Mutating a nanobody against an ATP-binding cassette protein

The target is an ATP-binding cassette domain-containing protein from Microbacteriaceae, possibly just one domain of it: MSLAPPIATLSAGRIDRAGRSILHDVGLTIPASSLTVVTGANGSGKSTLLLALAGLHPLSNGTLTIADGARRALVLQRSAVTDALPLTVANVVAMGRWFPSRQRDRRRDCLIIAESVSAVGLRGLEKASLSTLSGGQRQRALLAQGLAQRAEILLLDEPAASLDQDGNALLARCIERERARGVAVVLVTHDPVDGLNATQRLHVSAGHVARVA

The starting binder is a nanobody: EVQLVESGGGLVQPGGSLRLSCAASGVTFGIIIPGWFRQAPGKGREFVATHYDPGGRSRTNYADSVKGRFTISRDNAGNSVYLQMNSLRAEDTAVYYCLFTIAVSRHVLALINYWGQGTQVTVSS

Modelled complex:
Amino acid sequence: MSLAPPIATLSAGRIDRAGRSILHDVGLTIPASSLTVVTGANGSGKSTLLLALAGLHPLSNGTLTIADGARRALVLQRSAVTDALPLTVANVVAMGRWFPSRQRDRRRDCLIIAESVSAVGLRGLEKASLSTLSGGQRQRALLAQGLAQRAEILLLDEPAASLDQDGNALLARCIERERARGVAVVLVTHDPVDGLNATQRLHVSAGHVARVA
Amino acid sequence: EVQLVESGGGLVQPGGSLRLSCAASGVTFGIIIPGWFRQAPGKGREFVATHYDPGGRSRTNYADSVKGRFTISRDNAGNSVYLQMNSLRAEDTAVYYCLFTIAVSRHVLALINYWGQGTQVTVSS
């Protein structure tokens, strides 16, 4: 049995907010090249768990250990990009290549942006304003922005919420492609998403996280 | 936690000028897209201006109604954004909101919008 080190480990994680416990004593390991699917009702703590894994919500107790040098891409369901902003698909996806101190490789960035747009089925719409897109197309643009980050961990908040069956199949293919490149994917969803080949399935209920497969 | 506070609003005569400021606190890494929106009574929020800089190529965009009169800028040393409003008209009367899309750490890139609470601008004789 190989004991490949996990890319992320949450040990005895606890989150309190306004004196209430939102997440209790959560243990979780995330292998590289894995898919972790997290289910739970709205208000269960599943999005809080995702934010904790992103390092955006401090732990009240416990530790989060991330493999040295690993970057995390977080794609929120209600991401900040509104159709009121004068941004094109290409503009949004290009944000995935933004880091303040990263040395620019414009050729590589252009190739990654183009690949990410194509992977989510938006080829030919690169210059389209987000305001002209359907909800499903906007969600796919946000997914492409996450893919363009080329992070080691990809954190997806309800990525299928605005997608039809064809969009769900596309999401599954994107996830498998990322896993083939060594990326660990964590997907949070209220409803099950068909076609996902999860490495582990977790359920969040009243702040408790349990493995269910 | 990230918080945005607008200031600089007030009452001004037509043709006058105001300078709005938006100060962000709790930002630990960087602001990707600062912007300004406004909401007139009985209307939805509308875009005013944004300063977009993906990968070091600064771009500014303005709503057609404010082009040539308004200028967005930002403080290189801090997390503040400004809107210089010249040649103000009655139609510019609104609550003005700043919006920041931010990177949250050197190891996490997320597109998270933060909105300010708004500052009133009134253009009246």
């Amino acid at each position: 049995m190989s004991l490949a080190p996990p890319i992320a480990t949450l040990s005895a994680g606890r989150i309190d907010r306004a004196g209430r416990s939102i997440l209790h004593d959560v243990g979780l390991t995330i292998p590289a090249s894995s898919l972790t699917v997290v289910t739970g009702a709205n208000g269960s703590g599943k999005s809080t768990l995702l934010l904790a894994l992103a390092g955006l919500h401090p732990l009240s107790n416990g530790t989060l250990t991330i493999a040295d040098g690993a970057r995390r891409a977080l794609v929120l369901q209600r991401s900040a990009v509104t159709d009121a902003l004068p941004l094109t698909v290409a503009n949004v996806v290009a944000m995935g290549r933004w880091f303040p101190s990263r040395q620019r490789d414009r050729r590589r960035d252009c190739l990654i942006i183009a690949e990410s747009v194509s992977a989510v089925g938006l080829r030919g719409l690169e210059k389209a304003s987000l305001s002209t897109l359907s909800g499903g197309q906007r969600q796919r643009a946000l997914l492409a922005q996450g893919l363009a980050q080329r992070a080691e961990i990809l954190l997806l908040d309800e990525p299928a919420a605005s997608l039809d069956q064809d969009g769900n199949a596309l999401l599954a293919r994107c996830i498998e492609r990322e896993r083939a490149r060594g990326v660990a994917v964590v997907l949070v969803t209220h409803d099950p998403v068909d076609g996902l080949n999860a490495t582990q399935r977790l359920h969040v209920s009243a702040g408790h996280v349990a493995r269910v497969a | 936690e990230v918080q945005l506070v607008e200031s600089g609003g007030g009452l001004v005569q037509p043709g006058g000028s105001l300078r709005l400021s938006c100060a962000a606190s709790g930002v630990t890494f960087g602001i990707i897209i600062p912007g300004w929106f406004r909401q007139a009574p009985g209307k939805g929020r509308e875009f005013v201006a944004t300063h977009y800089d993906p990968g070091g190529r600064s771009r500014t965009n303005y709503a057609d109604s404010v082009k040539g009169r308004f200028t967005i800028s930002r403080d290189n040393a801090g997390n503040s954004v400004y809107l210089q409003m010249n040649s103000l008209r009655a139609e510019d009367t609104a609550v003005y909101y700043c919006l920041f899309t931010i990177a949250v750490s050197r190891h996490v890139l997320a597109l998270i919008n933060y909105w300010g609470q708004g500052t009133q601008v009134t253009v009246s004789s």

Residues are numbered sequentially along each chain, without an antibody numbering scheme. Every structure and effect on binding described here comes from computation, not experiment.

The site is largely nonpolar. Target loop residues A80 to L87 face the nanobody's framework (F37, F47) and parts of its binding loops, the CDRs. The target stretch from N91 to P100, including M95 and W98, meets all three CDRs, while target A54, L56, R72 and L74 form a patch for CDR3. The starting nanobody is the current lead until a variant outscores it.

Round 1 introduces F29->M, R106->M and N113->M, and the modelled interface deteriorates. In CDR1, F29 rests against target P100, whereas M29 has no stable partner. In CDR3, M106 reaches target S101, and M113 exchanges a hydrogen bond to the target's A80 backbone for packing against V81. Methionine cannot replace asparagine's polar bonding, which may contribute, but the binder also shifts position.

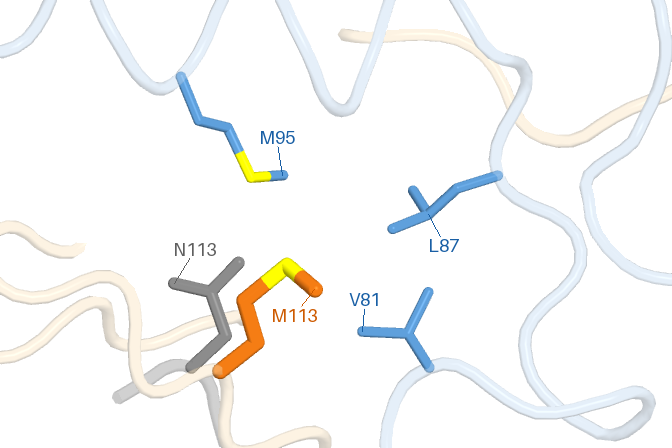
N113->M is shown with the old binder overlaid on the new pose, the old side chain gray, the new one orange, and target V81, L87 and M95 blue. These views use one predicted model apiece and draw its polar contacts as dashes; the text counts only contacts that most of the models share.

Round 2 combines Y52->L, V104->D and I112->T and comes out ahead in the prediction. In CDR2, leucine keeps the tyrosine's contact with target L87 but gives up N91. In CDR3, D104 loses valine's contact with target L56, which binder A110 now meets, and T112 drops a faint contact with target A80. Polar side chains may suit positions that hold no partner, though the contacts do not clearly explain the gain. All three mutations enter the current lead.

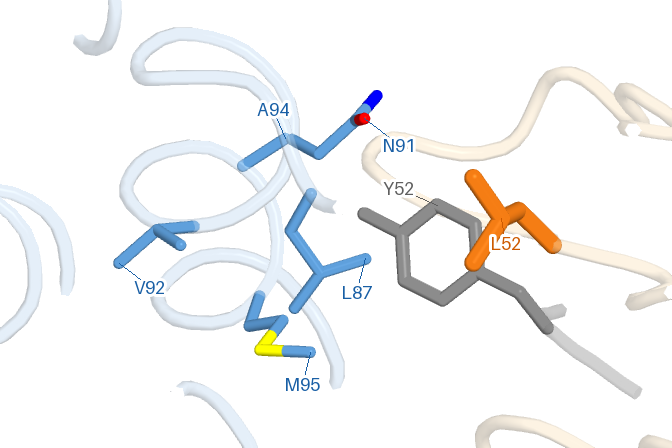
Y52->L is shown near target L87, N91 and M95.

With R57->I, V108->G and N113->E, round 3 scores far below the current lead. I57 removes a positive charge near target R106, and E113 hydrogen-bonds to target T82 instead of the A80 backbone. Glycine at 108, however, removes the side chain that lies against target A54 and R72. The binder moves, and its I32 leaves target W98. Lost packing plausibly outweighs any relief of charge repulsion.

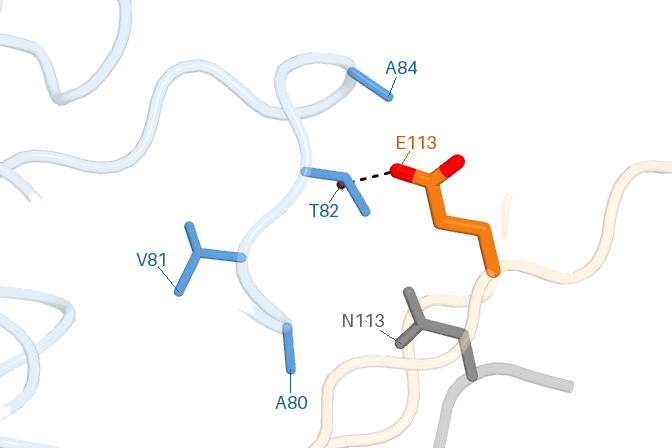
N113->E appears beside target A80, V81, T82 and A84.

Round 4 tries P54->N, L109->Y and A110->L, a set strongly disfavored by the calculation. In CDR2, position 54 moves from target A94 to W98. In CDR3, Y109 lies against target L56 and L74, where leucine meets Q149, and L110 only grazes target L56 and L76. The pose changes and binder V108 loses target R72, suggesting that the loop rearranges to accommodate the added bulk.

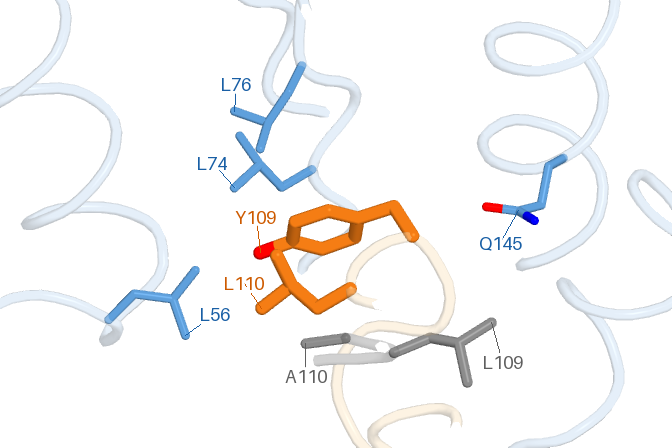
L109->Y and A110->L are shown near target L56, L74, L76 and Q145, with the old binder overlaid on the new pose.

In round 5, P34->M, A103->P and A110->L give a better predicted binder. P103 keeps alanine's contact with target W98 and may stiffen CDR3, L110 offers target L56 a larger nonpolar surface, and position 34 in CDR1 still has no lasting contact. Binder H107 gains a hydrogen bond to target R72, although binder N113 loses its bond to target A80. Since A110->L also occurs in round 4, its presence in a losing set evidently does not rule it out. This variant becomes the current lead.

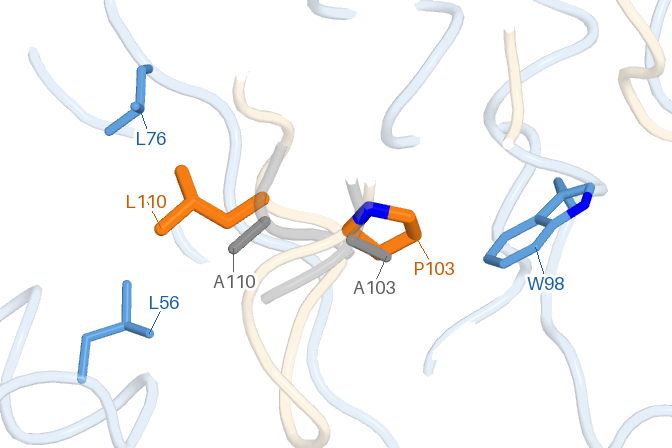
A110->L and A103->P are drawn with target L56, L76 and W98.

Round 6 brings I31->V, L52->S and G55->P and scores about level with the current lead, which stays. Position 31 remains on the fringe of target W98. Serine gives up leucine's contact with target N91, while proline settles against target R97, and binder I33 loses target L85 and L87. The gain and losses may offset one another.

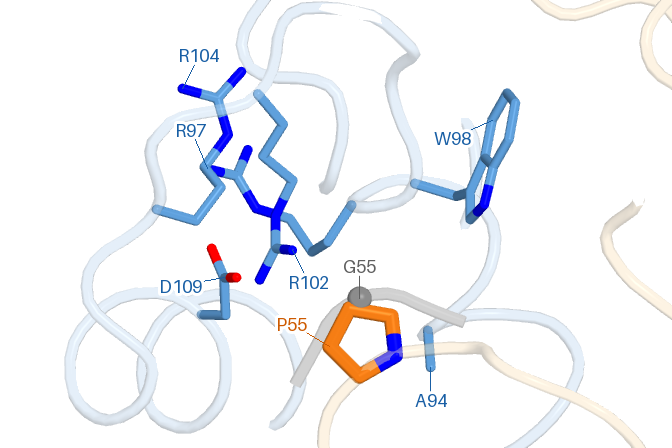
G55->P is shown among target A94, R97, W98 and R104.

Round 7 makes P54->V, H107->E and N113->E, and the prediction is essentially unchanged. Valine covers target A94 and M95 as proline does. E107 stays against target R72 but lacks histidine's hydrogen bond, while E113 keeps target V81 and bonds to the T82 backbone. Placing a negative charge beside an arginine thus brings no evident net benefit in this combination, and nothing is carried forward.

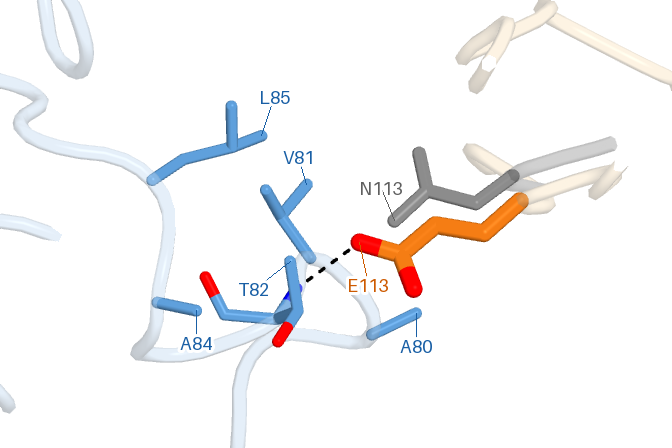
N113->E is drawn alongside target A80, V81, T82 and A84.

For L52->P, V108->L and L111->F in round 8, the modelled interface deteriorates sharply. P52 loses target N91, and proline may strain the local backbone. L108 retains target A54, L56 and R72 but loses L74, hinting that compact valine fits this patch more closely. In the same loop, F111 meets target M95 and W98 in place of V81. Any of these could contribute.

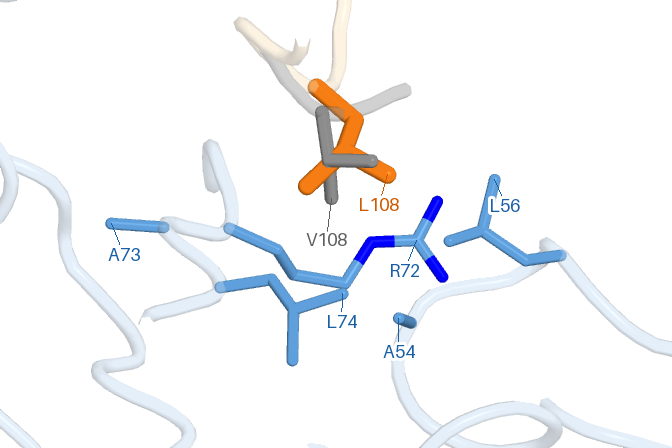
V108->L appears with target A54, L56, R72 and L74.

Round 9 tests P54->V, G55->A and H107->G, and the calculation has no clear preference. V54 holds target A94 and M95 and adds W98, while A55, like glycine, only skims the target. G107 loses histidine's packing against target G55 and R72, along with the hydrogen bond to R72. That side chain therefore looks dispensable, unless the other mutations compensate. The current lead is retained.

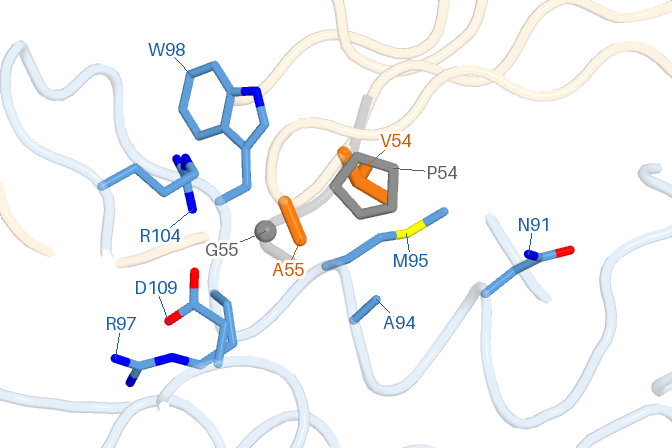
P54->V and G55->A are shown near target A94, M95, R97 and W98.

Round 10, with P54->I, H107->A and V108->K, comes out far behind in the prediction. I54 preserves the contacts with target A94 and M95, and A107 trades target G55 and R72 for L56. K108 loses valine's whole seat on target A54, L56, R72 and L74, merely brushing R72. Because rounds 7 and 9 tolerate changes at 54 and 107, lysine is the likeliest cause: its positive charge is poorly suited to a nonpolar patch bordered by arginine.

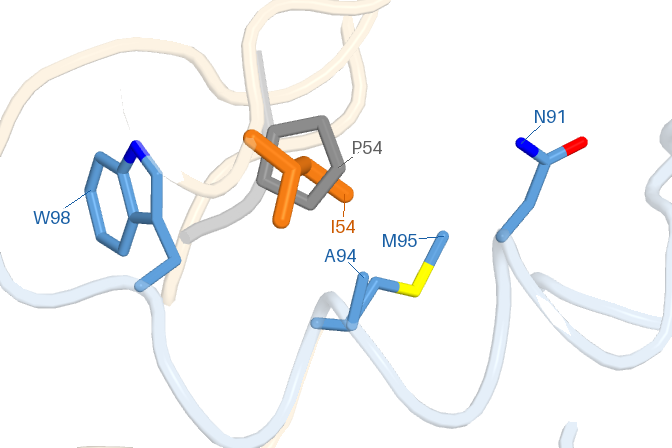
P54->I is drawn with target N91, A94, M95 and W98.

Round 11 introduces F29->Y, P54->V and T101->V, and the modelled interface improves. Y29 stays peripheral, and V54 again covers target A94 and M95. In CDR3, replacing threonine's hydroxyl with a methyl group turns a marginal contact with target V81 into real packing. Binder F37 regains target A84, and binder N113 bonds to the target backbone at A80 and T82. With P54->V present in two neutral rounds, V101 is an appealing explanation, though it is never tested alone. All three join the current lead.

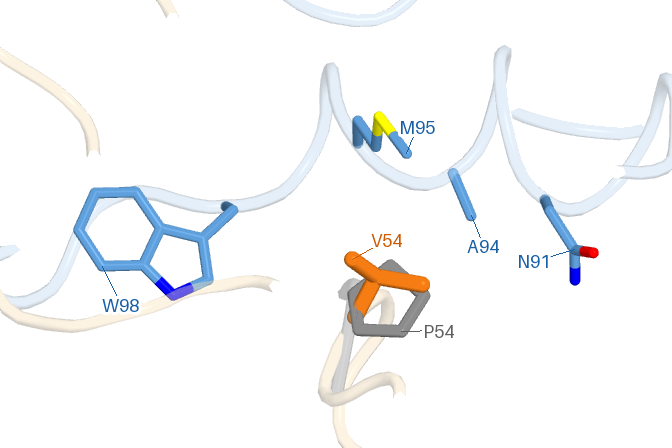
P54->V appears beside target N91, A94, M95 and W98.

In round 12, Y29->S, I32->Y and N113->A make a much poorer predicted binder. Position 29 still only grazes target W98. Y32 keeps target M95 and W98 and adds a hydrogen bond to the N91 backbone, but binder I33 and V54 lose target M95, perhaps crowded out by the ring. Alanine also cannot make asparagine's bonds to target A80 and T82, another plausible cost.

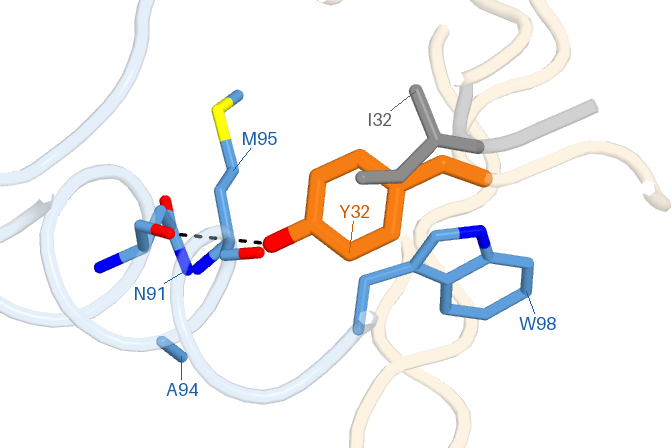
I32->Y is shown with target N91, A94, M95 and W98.

Round 13 applies R57->T, L99->I and L109->G and scores below the current lead. Each mutation loosens a contact: position 57 with target R106, position 99 with target L85, and position 109 with target M95, W98 and Q149. Binder V108 also slips off target A54 and L56. New bonds from binder H107 to the target backbone apparently do not repay the lost packing.

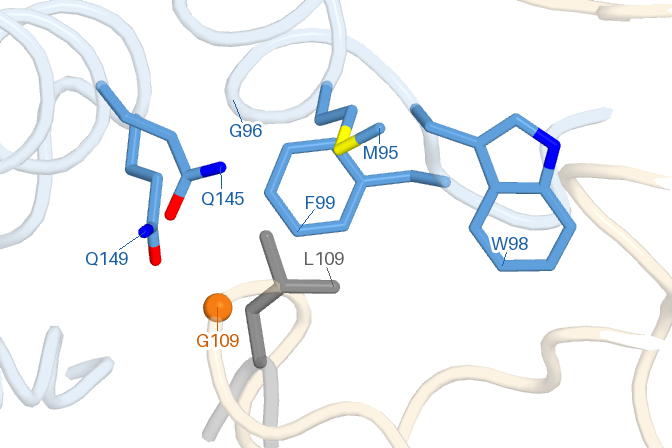
L109->G is drawn among target M95, W98, Q145 and Q149.

The mutations of round 14, G55->W, L99->W and L110->I, are heavily disfavored by the calculation. Where glycine hardly meets the target, W55 lies against target A94, C110 and I113. W99 keeps target L85, and I110 adds target L74 and L76 to L56. Meanwhile binder V54 loses target M95, and binder H107 loses target R72. The large rings may disturb the surrounding fit, but the contacts do not readily explain so large a drop.

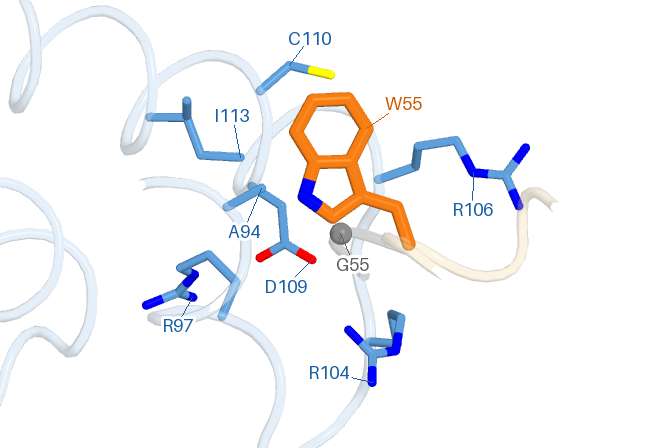
G55->W appears near target A94, R106, C110 and I113.

Round 15 combines V101->I, P103->L and V108->M and falls far behind in the prediction. I101 extends from target V81 to L85, and L103 from target W98 to P100. Yet M108 loses target L74, just as leucine does in round 8, while binder H107 and L111 leave target R72 and V81, respectively. Longer side chains and the loss of proline's rigidity may distort CDR3.

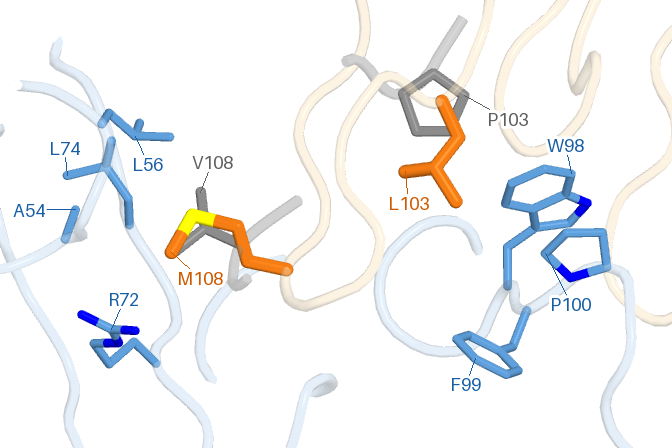
V108->M and P103->L are shown with target L56, R72, L74, W98 and P100.

With R57->G, L109->G and N113->K in round 16, the modelled interface deteriorates. The glycines give up packing against target R106 and against target M95, W98 and Q149, respectively. K113 stays on target V81 but lacks the bonds to the A80 and T82 backbone. The binder repositions, and its I33 and L99 come off target L85, consistent with several anchors loosening together.

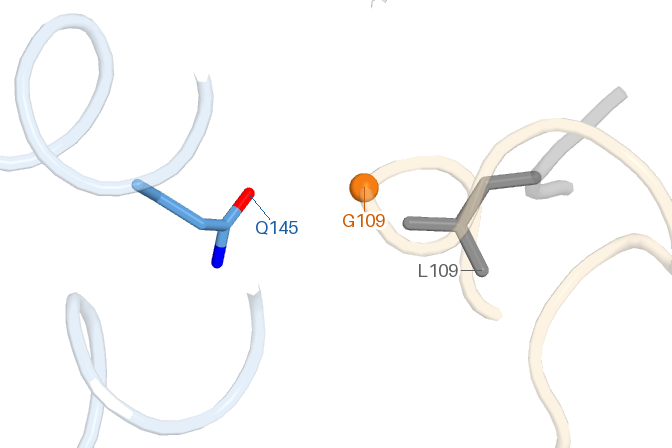
L109->G is shown near target Q145, with the old binder overlaid on the new pose.

The best design overall is the lead from round 11, a far better predicted binder than the start, with a confidently modelled interface. It carries F29->Y, P34->M, Y52->L, P54->V, T101->V, A103->P, V104->D, A110->L and I112->T.

Its sequence is: EVQLVESGGGLVQPGGSLRLSCAASGVTYGIIIMGWFRQAPGKGREFVATHLDVGGRSRTNYADSVKGRFTISRDNAGNSVYLQMNSLRAEDTAVYYCLFVIPDSRHVLLLTNYWGQGTQVTVSS

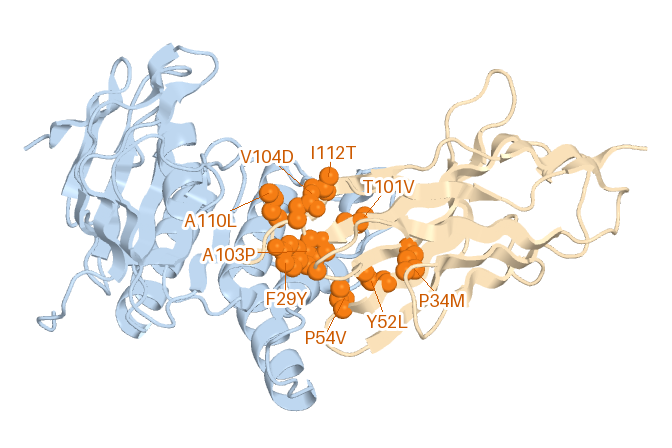
The whole final complex is shown with the target pale blue, the binder pale orange, and side chains that differ from the start as orange spheres.

For this target, the predictions favor closely fitted nonpolar side chains supported by well-placed hydrogen bonds, though each positional preference is inferred from grouped mutations. The clearest is for valine at binder position 108, against target A54, L56, R72 and L74: every variant with glycine, leucine, lysine or methionine there scores far lower. Elsewhere in CDR3, the favored design sets L99 on target L85, V101 and L111 on target V81, P103 on target W98, L109 across target M95, W98 and Q149, and L110 on target L56. Position 113 appears to want a side chain that bonds to the target backbone around A80 and T82. Asparagine does this, while glutamate occurs in one neutral variant and one much poorer one.

Outside CDR3, the predictions favor keeping I32 and I33 around target M95, framework F37 and F47 over target A84 to P86, and a compact nonpolar residue such as valine at 54 against target A94 and M95. Binder positions 31 and 107 seem more forgiving. The calculation disfavors combinations that strip L109 to glycine or put large aromatic rings at binder positions 32, 55, 99, 109 or 111, even when those rings find new contacts.